# Shaping a minibinder against bleomycin resistance protein

The surface of bleomycin resistance protein that this minibinder covers is made mostly of loops, with a few strand and helix residues among them. It presents aromatic rings and prolines alongside charged side chains and exposed backbone. The binder, 68 residues long, lays the first two of its three helices across this surface.

Target sequence: MTIEFESVIPILRVFDITKADEFYLGYLGFKVDWDHVFDNGPLYRQVSRGGLVLHLSEHHGDGSPGIHVRVAMKGLTAYHAELQTKAYPYMRPGIEEGPVPGTEEIAVIDPFGNRITFCQDKE

Starting binder sequence: SIEENLQEYLDVIRNQVKEAKPGDKPYIEDVKEMIEILDKQLKEAGGYPKIEKELDKLQKEIEEIENQ

A model of the two together, with the target as the first chain:
Amino acid sequence: MTIEFESVIPILRVFDITKADEFYLGYLGFKVDWDHVFDNGPLYRQVSRGGLVLHLSEHHGDGSPGIHVRVAMKGLTAYHAELQTKAYPYMRPGIEEGPVPGTEEIAVIDPFGNRITFCQDKE
Amino acid sequence: SIEENLQEYLDVIRNQVKEAKPGDKPYIEDVKEMIEILDKQLKEAGGYPKIEKELDKLQKEIEEIENQ
């Protein structure tokens, strides 16, 4: 039997679930897979879109707030066009060249300082 | 705790203000939104004057950066 790692699930710290829903569900187009709410406690939530899975946590101590996640993907131009059709305040990301020649990316920042960079090889 | 979460979000905002640059209007507006979110939470919770005072300082700092 061999050891097989399947995926990484980032935990992003959030401080207001209503604002998180506007960003991750309304803007980025994720769906809620499940919620876990400990009695009178903070929310822990899985959201996903396609093969991308994120955890959103209101729990103090579930990692550092304000992290940067890079997401390799295909279809960046189509995703950029989708985001352009939405009226999320102050969020107008452009497609920019990535740090490696021949790559491109768009970056978004959620209301809690988490940065997500969607990147691909140029189409 | 509620206070720990309020303090932690204040610390996020402080770091974001520290990284703000004059003329980066989208970034500055993002930071101002974070300030508004925490301010609303503080008003709803009540009783955290030290955090409120620190947030007021950050509000002044981001406004100073915006006006440069």

Every structure and every change in binding described here comes from prediction, not from measurement. Each step makes one substitution in the working design, the best variant so far, and is judged against it.

## Contacts with the target's H60 and Y90

Step 1, E4D, appears to have no real effect on predicted binding to the target. The binder's E4, in helix 1, rests against the target's H60, and D4 does the same. Aspartate keeps the negative charge on a side chain one carbon shorter, so the extra reach seems unnecessary. The working design keeps E4.

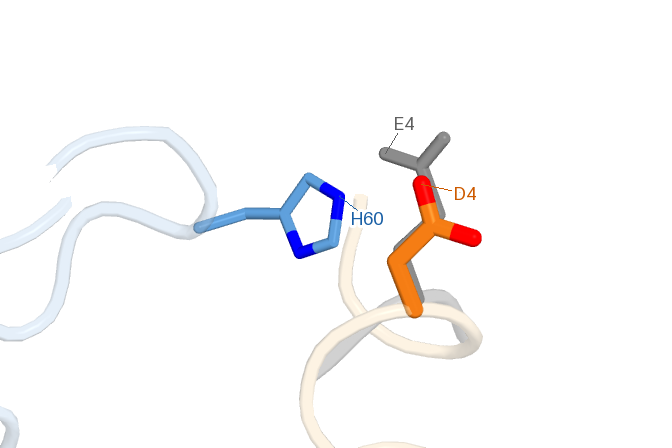
E4D beside the target's H60, with the old side chain in gray, the new one in orange and target residues in blue. Only one of the repeated predictions is pictured each time, with dashes for its possible hydrogen bonds; the description keeps to bonds found in a majority of the models.

Step 2, E29D, is likely a wash for predicted binding. This is the same shortening, now in helix 2, and either acid lies against the target's Y90. With nothing gained, E29 stays.

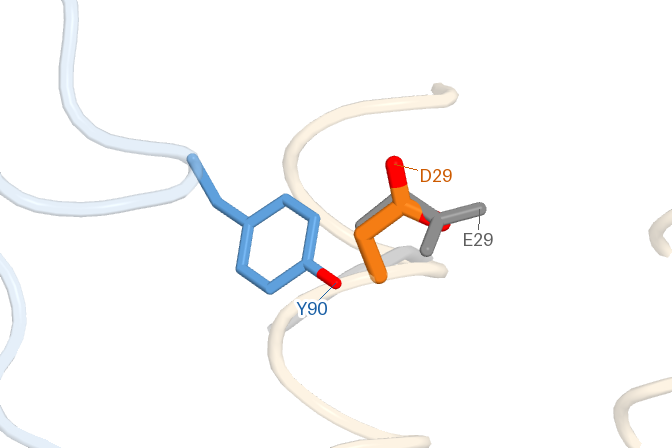
E29D beside the target's Y90.

## Helix 1 and the target's R13, F15 and H60

In step 3, the computed effect of E8F on binding, judged against the working design, is a large reduction. The binder's E8 forms a salt bridge with the target's R13, hydrogen-bonds to its H60, and sits against its F15 and P65. Phenylalanine can supply neither polar interaction, and the variant cannot be placed on the target with confidence, so its new contacts are unknown.

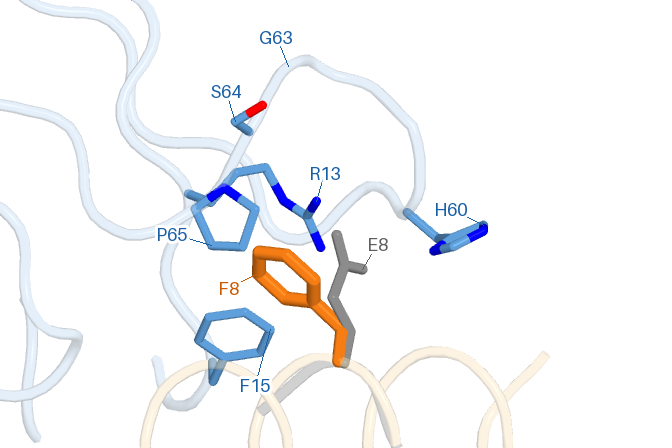
E8F laid onto the working design's pose, near the target's R13, F15, H60 and P65.

Step 4 tries E8T on the target: a probable impairment, and by prediction a severe one. Threonine can form hydrogen bonds, but it is uncharged and probably too short to reach the partners of the binder's E8. No reliable bound arrangement emerges.

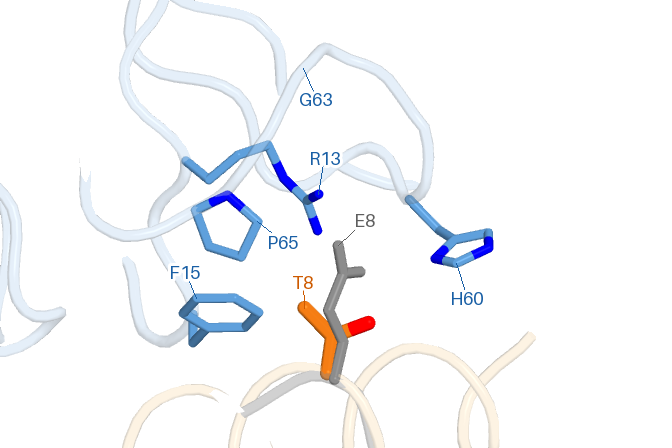
E8T laid onto the working design's pose, among the target's R13, F15, H60, G63 and P65.

In step 5, E8Y is expected to make the binder far looser than the working design. Tyrosine offers both length and a hydroxyl, yet it has no negative charge for the target's R13, and its ring may crowd the site. How this variant would sit is uncertain.

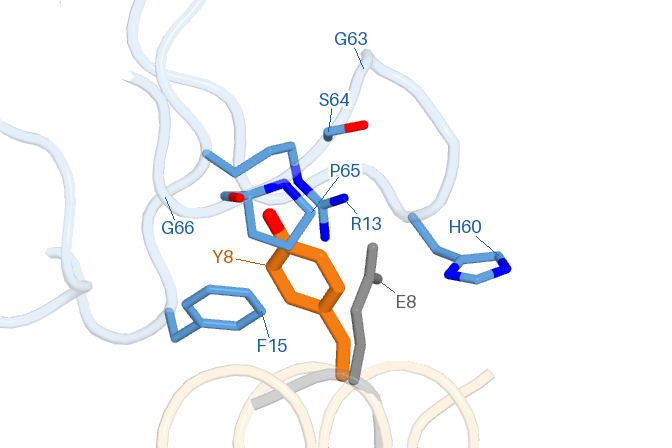
E8Y overlaid on the working design's pose, with target residues including R13, F15, H60 and P65.

Step 6, E8M, appears to impair predicted binding greatly. Methionine is flexible, unbranched and close to glutamate in size, but it too yields no dependable model of the complex. This suggests that awkward shape alone does not explain the losses at binder position 8.

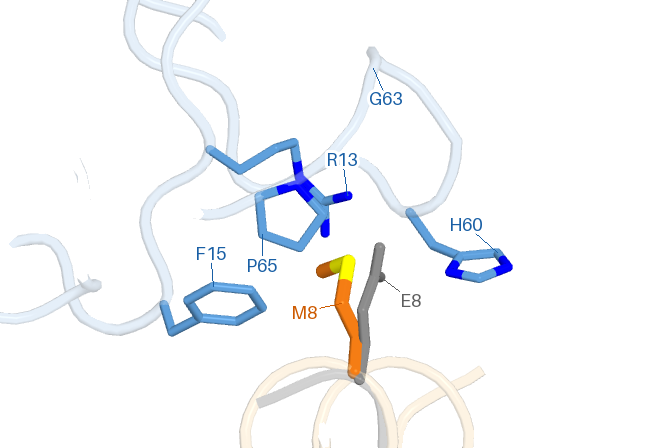
E8M overlaid on the working design's pose, beside the target's R13, F15, H60, G63 and P65.

Step 7, N5Y, is likely a major setback for computed binding. The binder's N5 only grazes the target's R13, F15, E58 and H60, and with tyrosine there the binder has no convincing placement. Light contact need not mean spare room: a small residue with so many neighbors may occupy a space too tight for a ring.

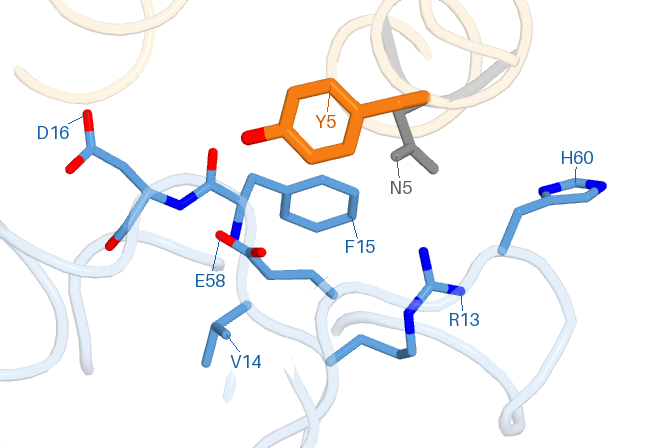
N5Y laid onto the working design's pose, with target residues including R13, F15, E58 and H60.

In step 8, the predicted effect of E4K on binding is a steep reduction. The binder's E4 leans on the target's H60, while the lysine variant gives no trustworthy pose to inspect. Since aspartate is tolerated here, charge reversal is a plausible cause, perhaps because this end of helix 1 approaches the target's positive R13.

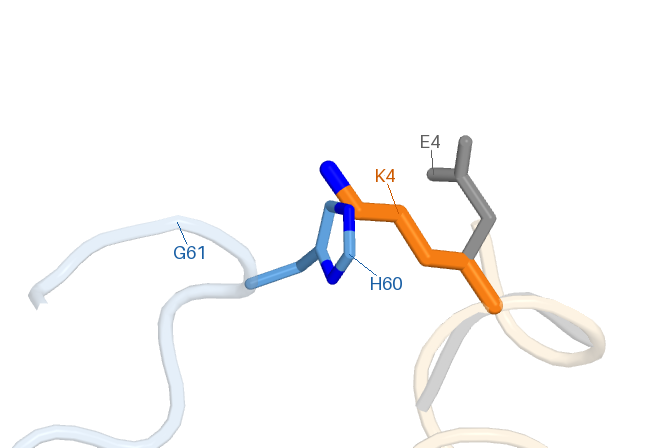
E4K laid onto the working design's pose, next to the target's H60 and G61.

Step 9 sets E8I against the target: probable impairment, with a large predicted loss. Branched, nonpolar isoleucine cannot replace the bonds to the target's R13 and H60, and the binder's placement is again unresolved. Every replacement tried at position 8 removes the carboxylate, which points to that group as the feature that matters. The working design is still the starting sequence.

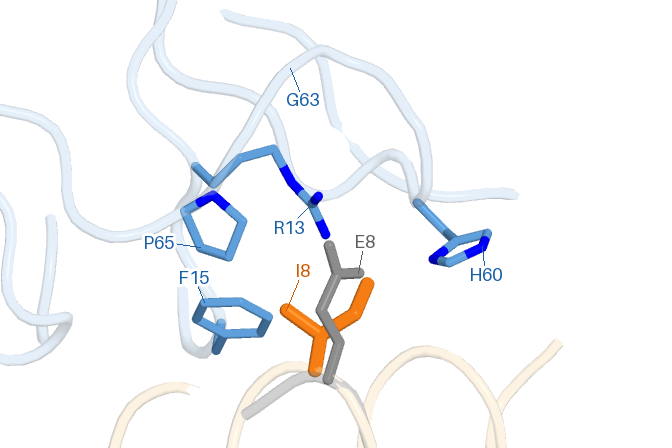
E8I overlaid on the working design's pose, among the target's R13, F15, H60, G63 and P65.

## Helix 2 and the target's D16 and Y90

In step 10, Q41K is predicted to make the binder tighter than the working design. The binder's Q41 hydrogen-bonds to the backbone of the target's F15. K41 keeps that bond, lies against F15 and adds a salt bridge to the target's D16, a charge pair that plausibly explains the gain. Elsewhere, the binder's E33 takes over from E29 in touching the target's Y90. K41 is carried forward.

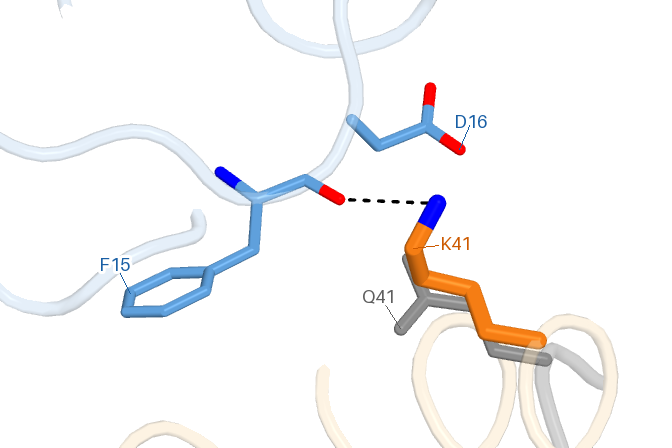
Q41K with the target's F15 and D16.

Step 11, D30M, appears to improve predicted binding greatly. The binder's D30 scarcely reaches the target's Y90 and M91, whereas M30 settles against the target's Y90 and I109. A flexible nonpolar chain probably suits these surfaces better than a short acid, which is costly to withdraw from water. The binder's N5 also comes to rest on the target's F15, and the binder's E29 regains contact with Y90. M30 joins K41 in the working design.

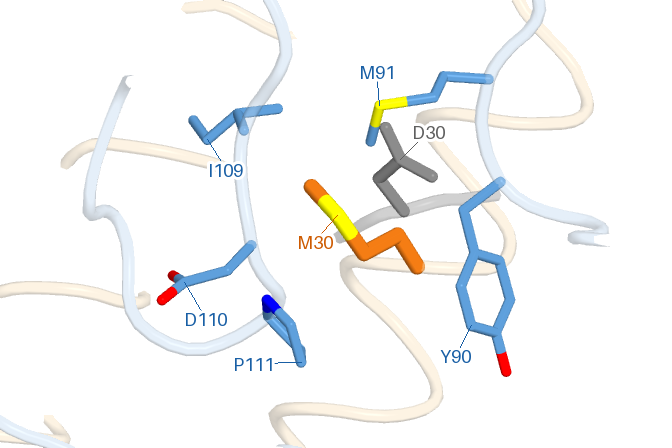
D30M with the target's Y90, M91, I109, D110 and P111.

## Helix 3, and helix 2 near the target's P111 and K19

Step 12, I62L, is likely a wash in the predictions. Position 62 lies in the binder's helix 3, where neither isomer makes lasting contact with the target. The contact between the binder's E33 and the target's Y90 drops out at no evident cost. I62 stays.

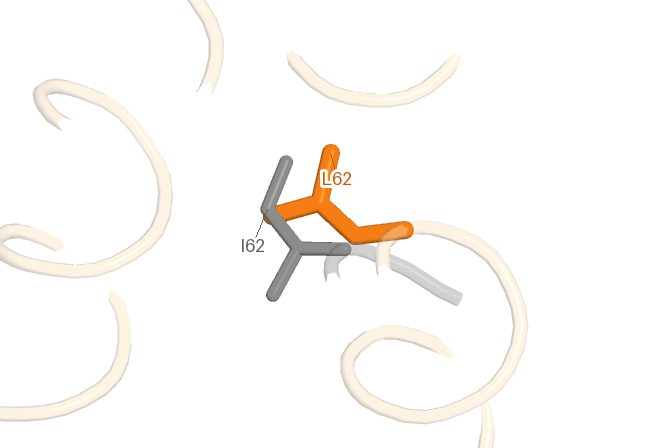
I62L, with no target residue close enough to be drawn.

In step 13, the modelled effect of M34N on binding, judged against the working design, is an improvement. The binder's M34, in helix 2, presses on the target's P111 and F112, while N34 instead hydrogen-bonds to the backbone of P111. The binder's Q16 gains a hydrogen bond to that backbone too, and its V12 meets the target's F15.

Some contacts are given up: the binder's Y9 loses its bond to the P111 backbone, and its E8 and M30 part from the target's P65 and I109, respectively. Asparagine may help by giving an exposed backbone carbonyl a partner, though with so much shifting, no single contact can take the credit. N34 is carried forward.

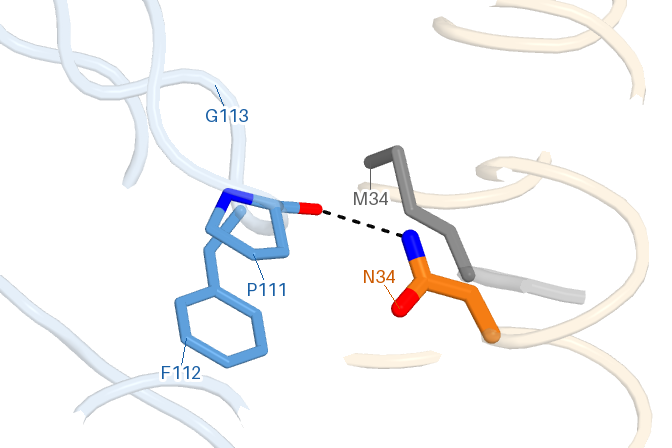
M34N with the target's P111, F112 and G113.

Step 14 tries D56E: a probable wash for computed binding. Like position 62, this site lies in the binder's helix 3, and neither acid holds a steady contact with the target. The working design retains D56.

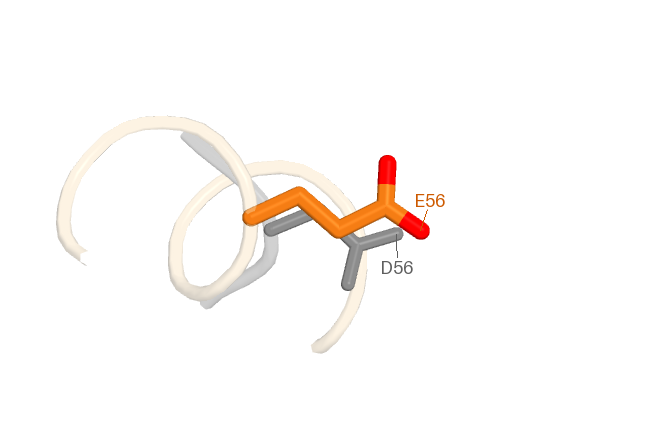
D56E, with no target residue near enough to be shown.

In step 15, E33K is expected to leave the binder neither tighter nor looser than the working design. By now the binder's E33, in helix 2, lies against the target's K19, forms a salt bridge with it and hydrogen-bonds to the target's Y90. K33 only brushes those two residues, so the contacts do not explain the neutral result. A salt bridge in a model is not always one the interface depends on. E33 stays.

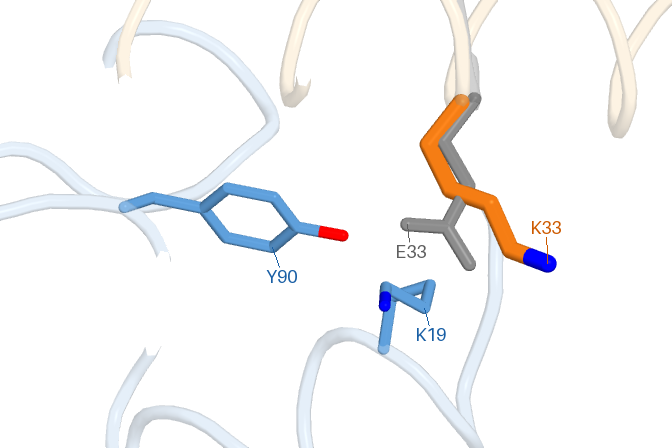
E33K with the target's K19 and Y90.

Step 16, M30E, appears to impair predicted binding to the target. The binder's M30 now rests on the target's Y90 and P111, and E30 touches the same pair, so the difference probably lies in chemistry more than reach. Both acids seen at this position fare worse than methionine, consistent with a penalty for placing negative charge against these rings. M30 is retained.

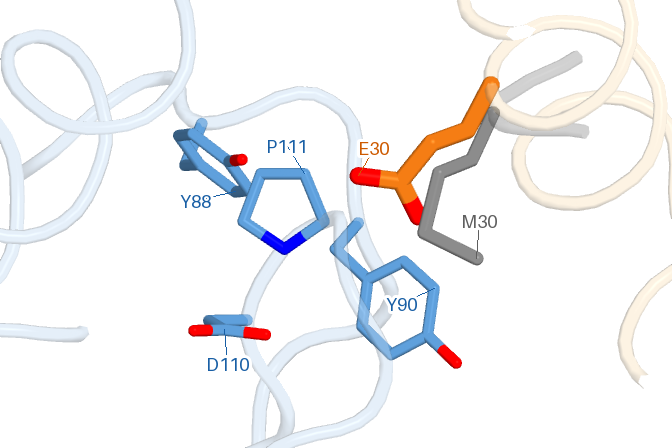
M30E with the target's Y88, Y90, D110 and P111.

## The interface as a whole

The best design of the series carries D30M, M34N and Q41K. It is predicted to bind far better than the start, and its interface is modelled with confidence.

Final binder sequence: SIEENLQEYLDVIRNQVKEAKPGDKPYIEMVKENIEILDKKLKEAGGYPKIEKELDKLQKEIEEIENQ

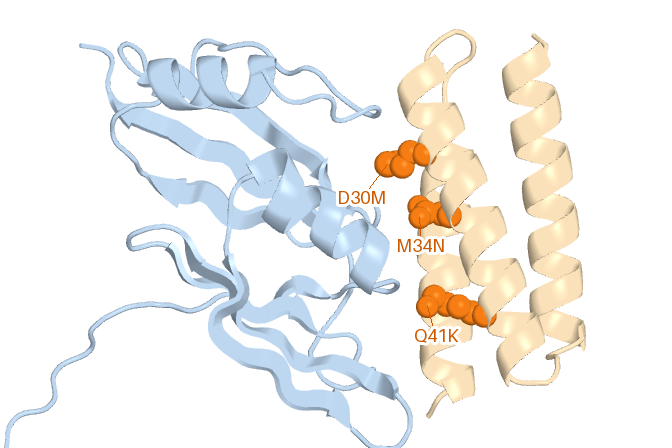
The whole final complex, with the target in pale blue, the binder in pale orange and the side chains changed by D30M, M34N and Q41K as orange spheres.

On the binder's helix 1, the predictions favor glutamate at position 8, paired with the target's R13 and H60, and an acid of either length at position 4. At position 5 they favor the compact asparagine, which in the final model hydrogen-bonds to the target's R13 and to the backbone of its E58 and H60. The binder's Y9 and V12 cover the target's F15 and F112, although no step tests alternatives to them.

On helix 2, they favor nonpolar methionine at position 30 against the target's Y90 and P111, a small hydrogen-bond donor at 34 for the backbone of P111, and a positive side chain at 41 for the target's D16. The substitutions tried at binder positions 29, 33, 56 and 62 make little predicted difference. The changes to avoid in the binder, by these predictions, are loss of the carboxylate at 8, a bulky ring at 5, a positive charge at 4 and an acid at 30.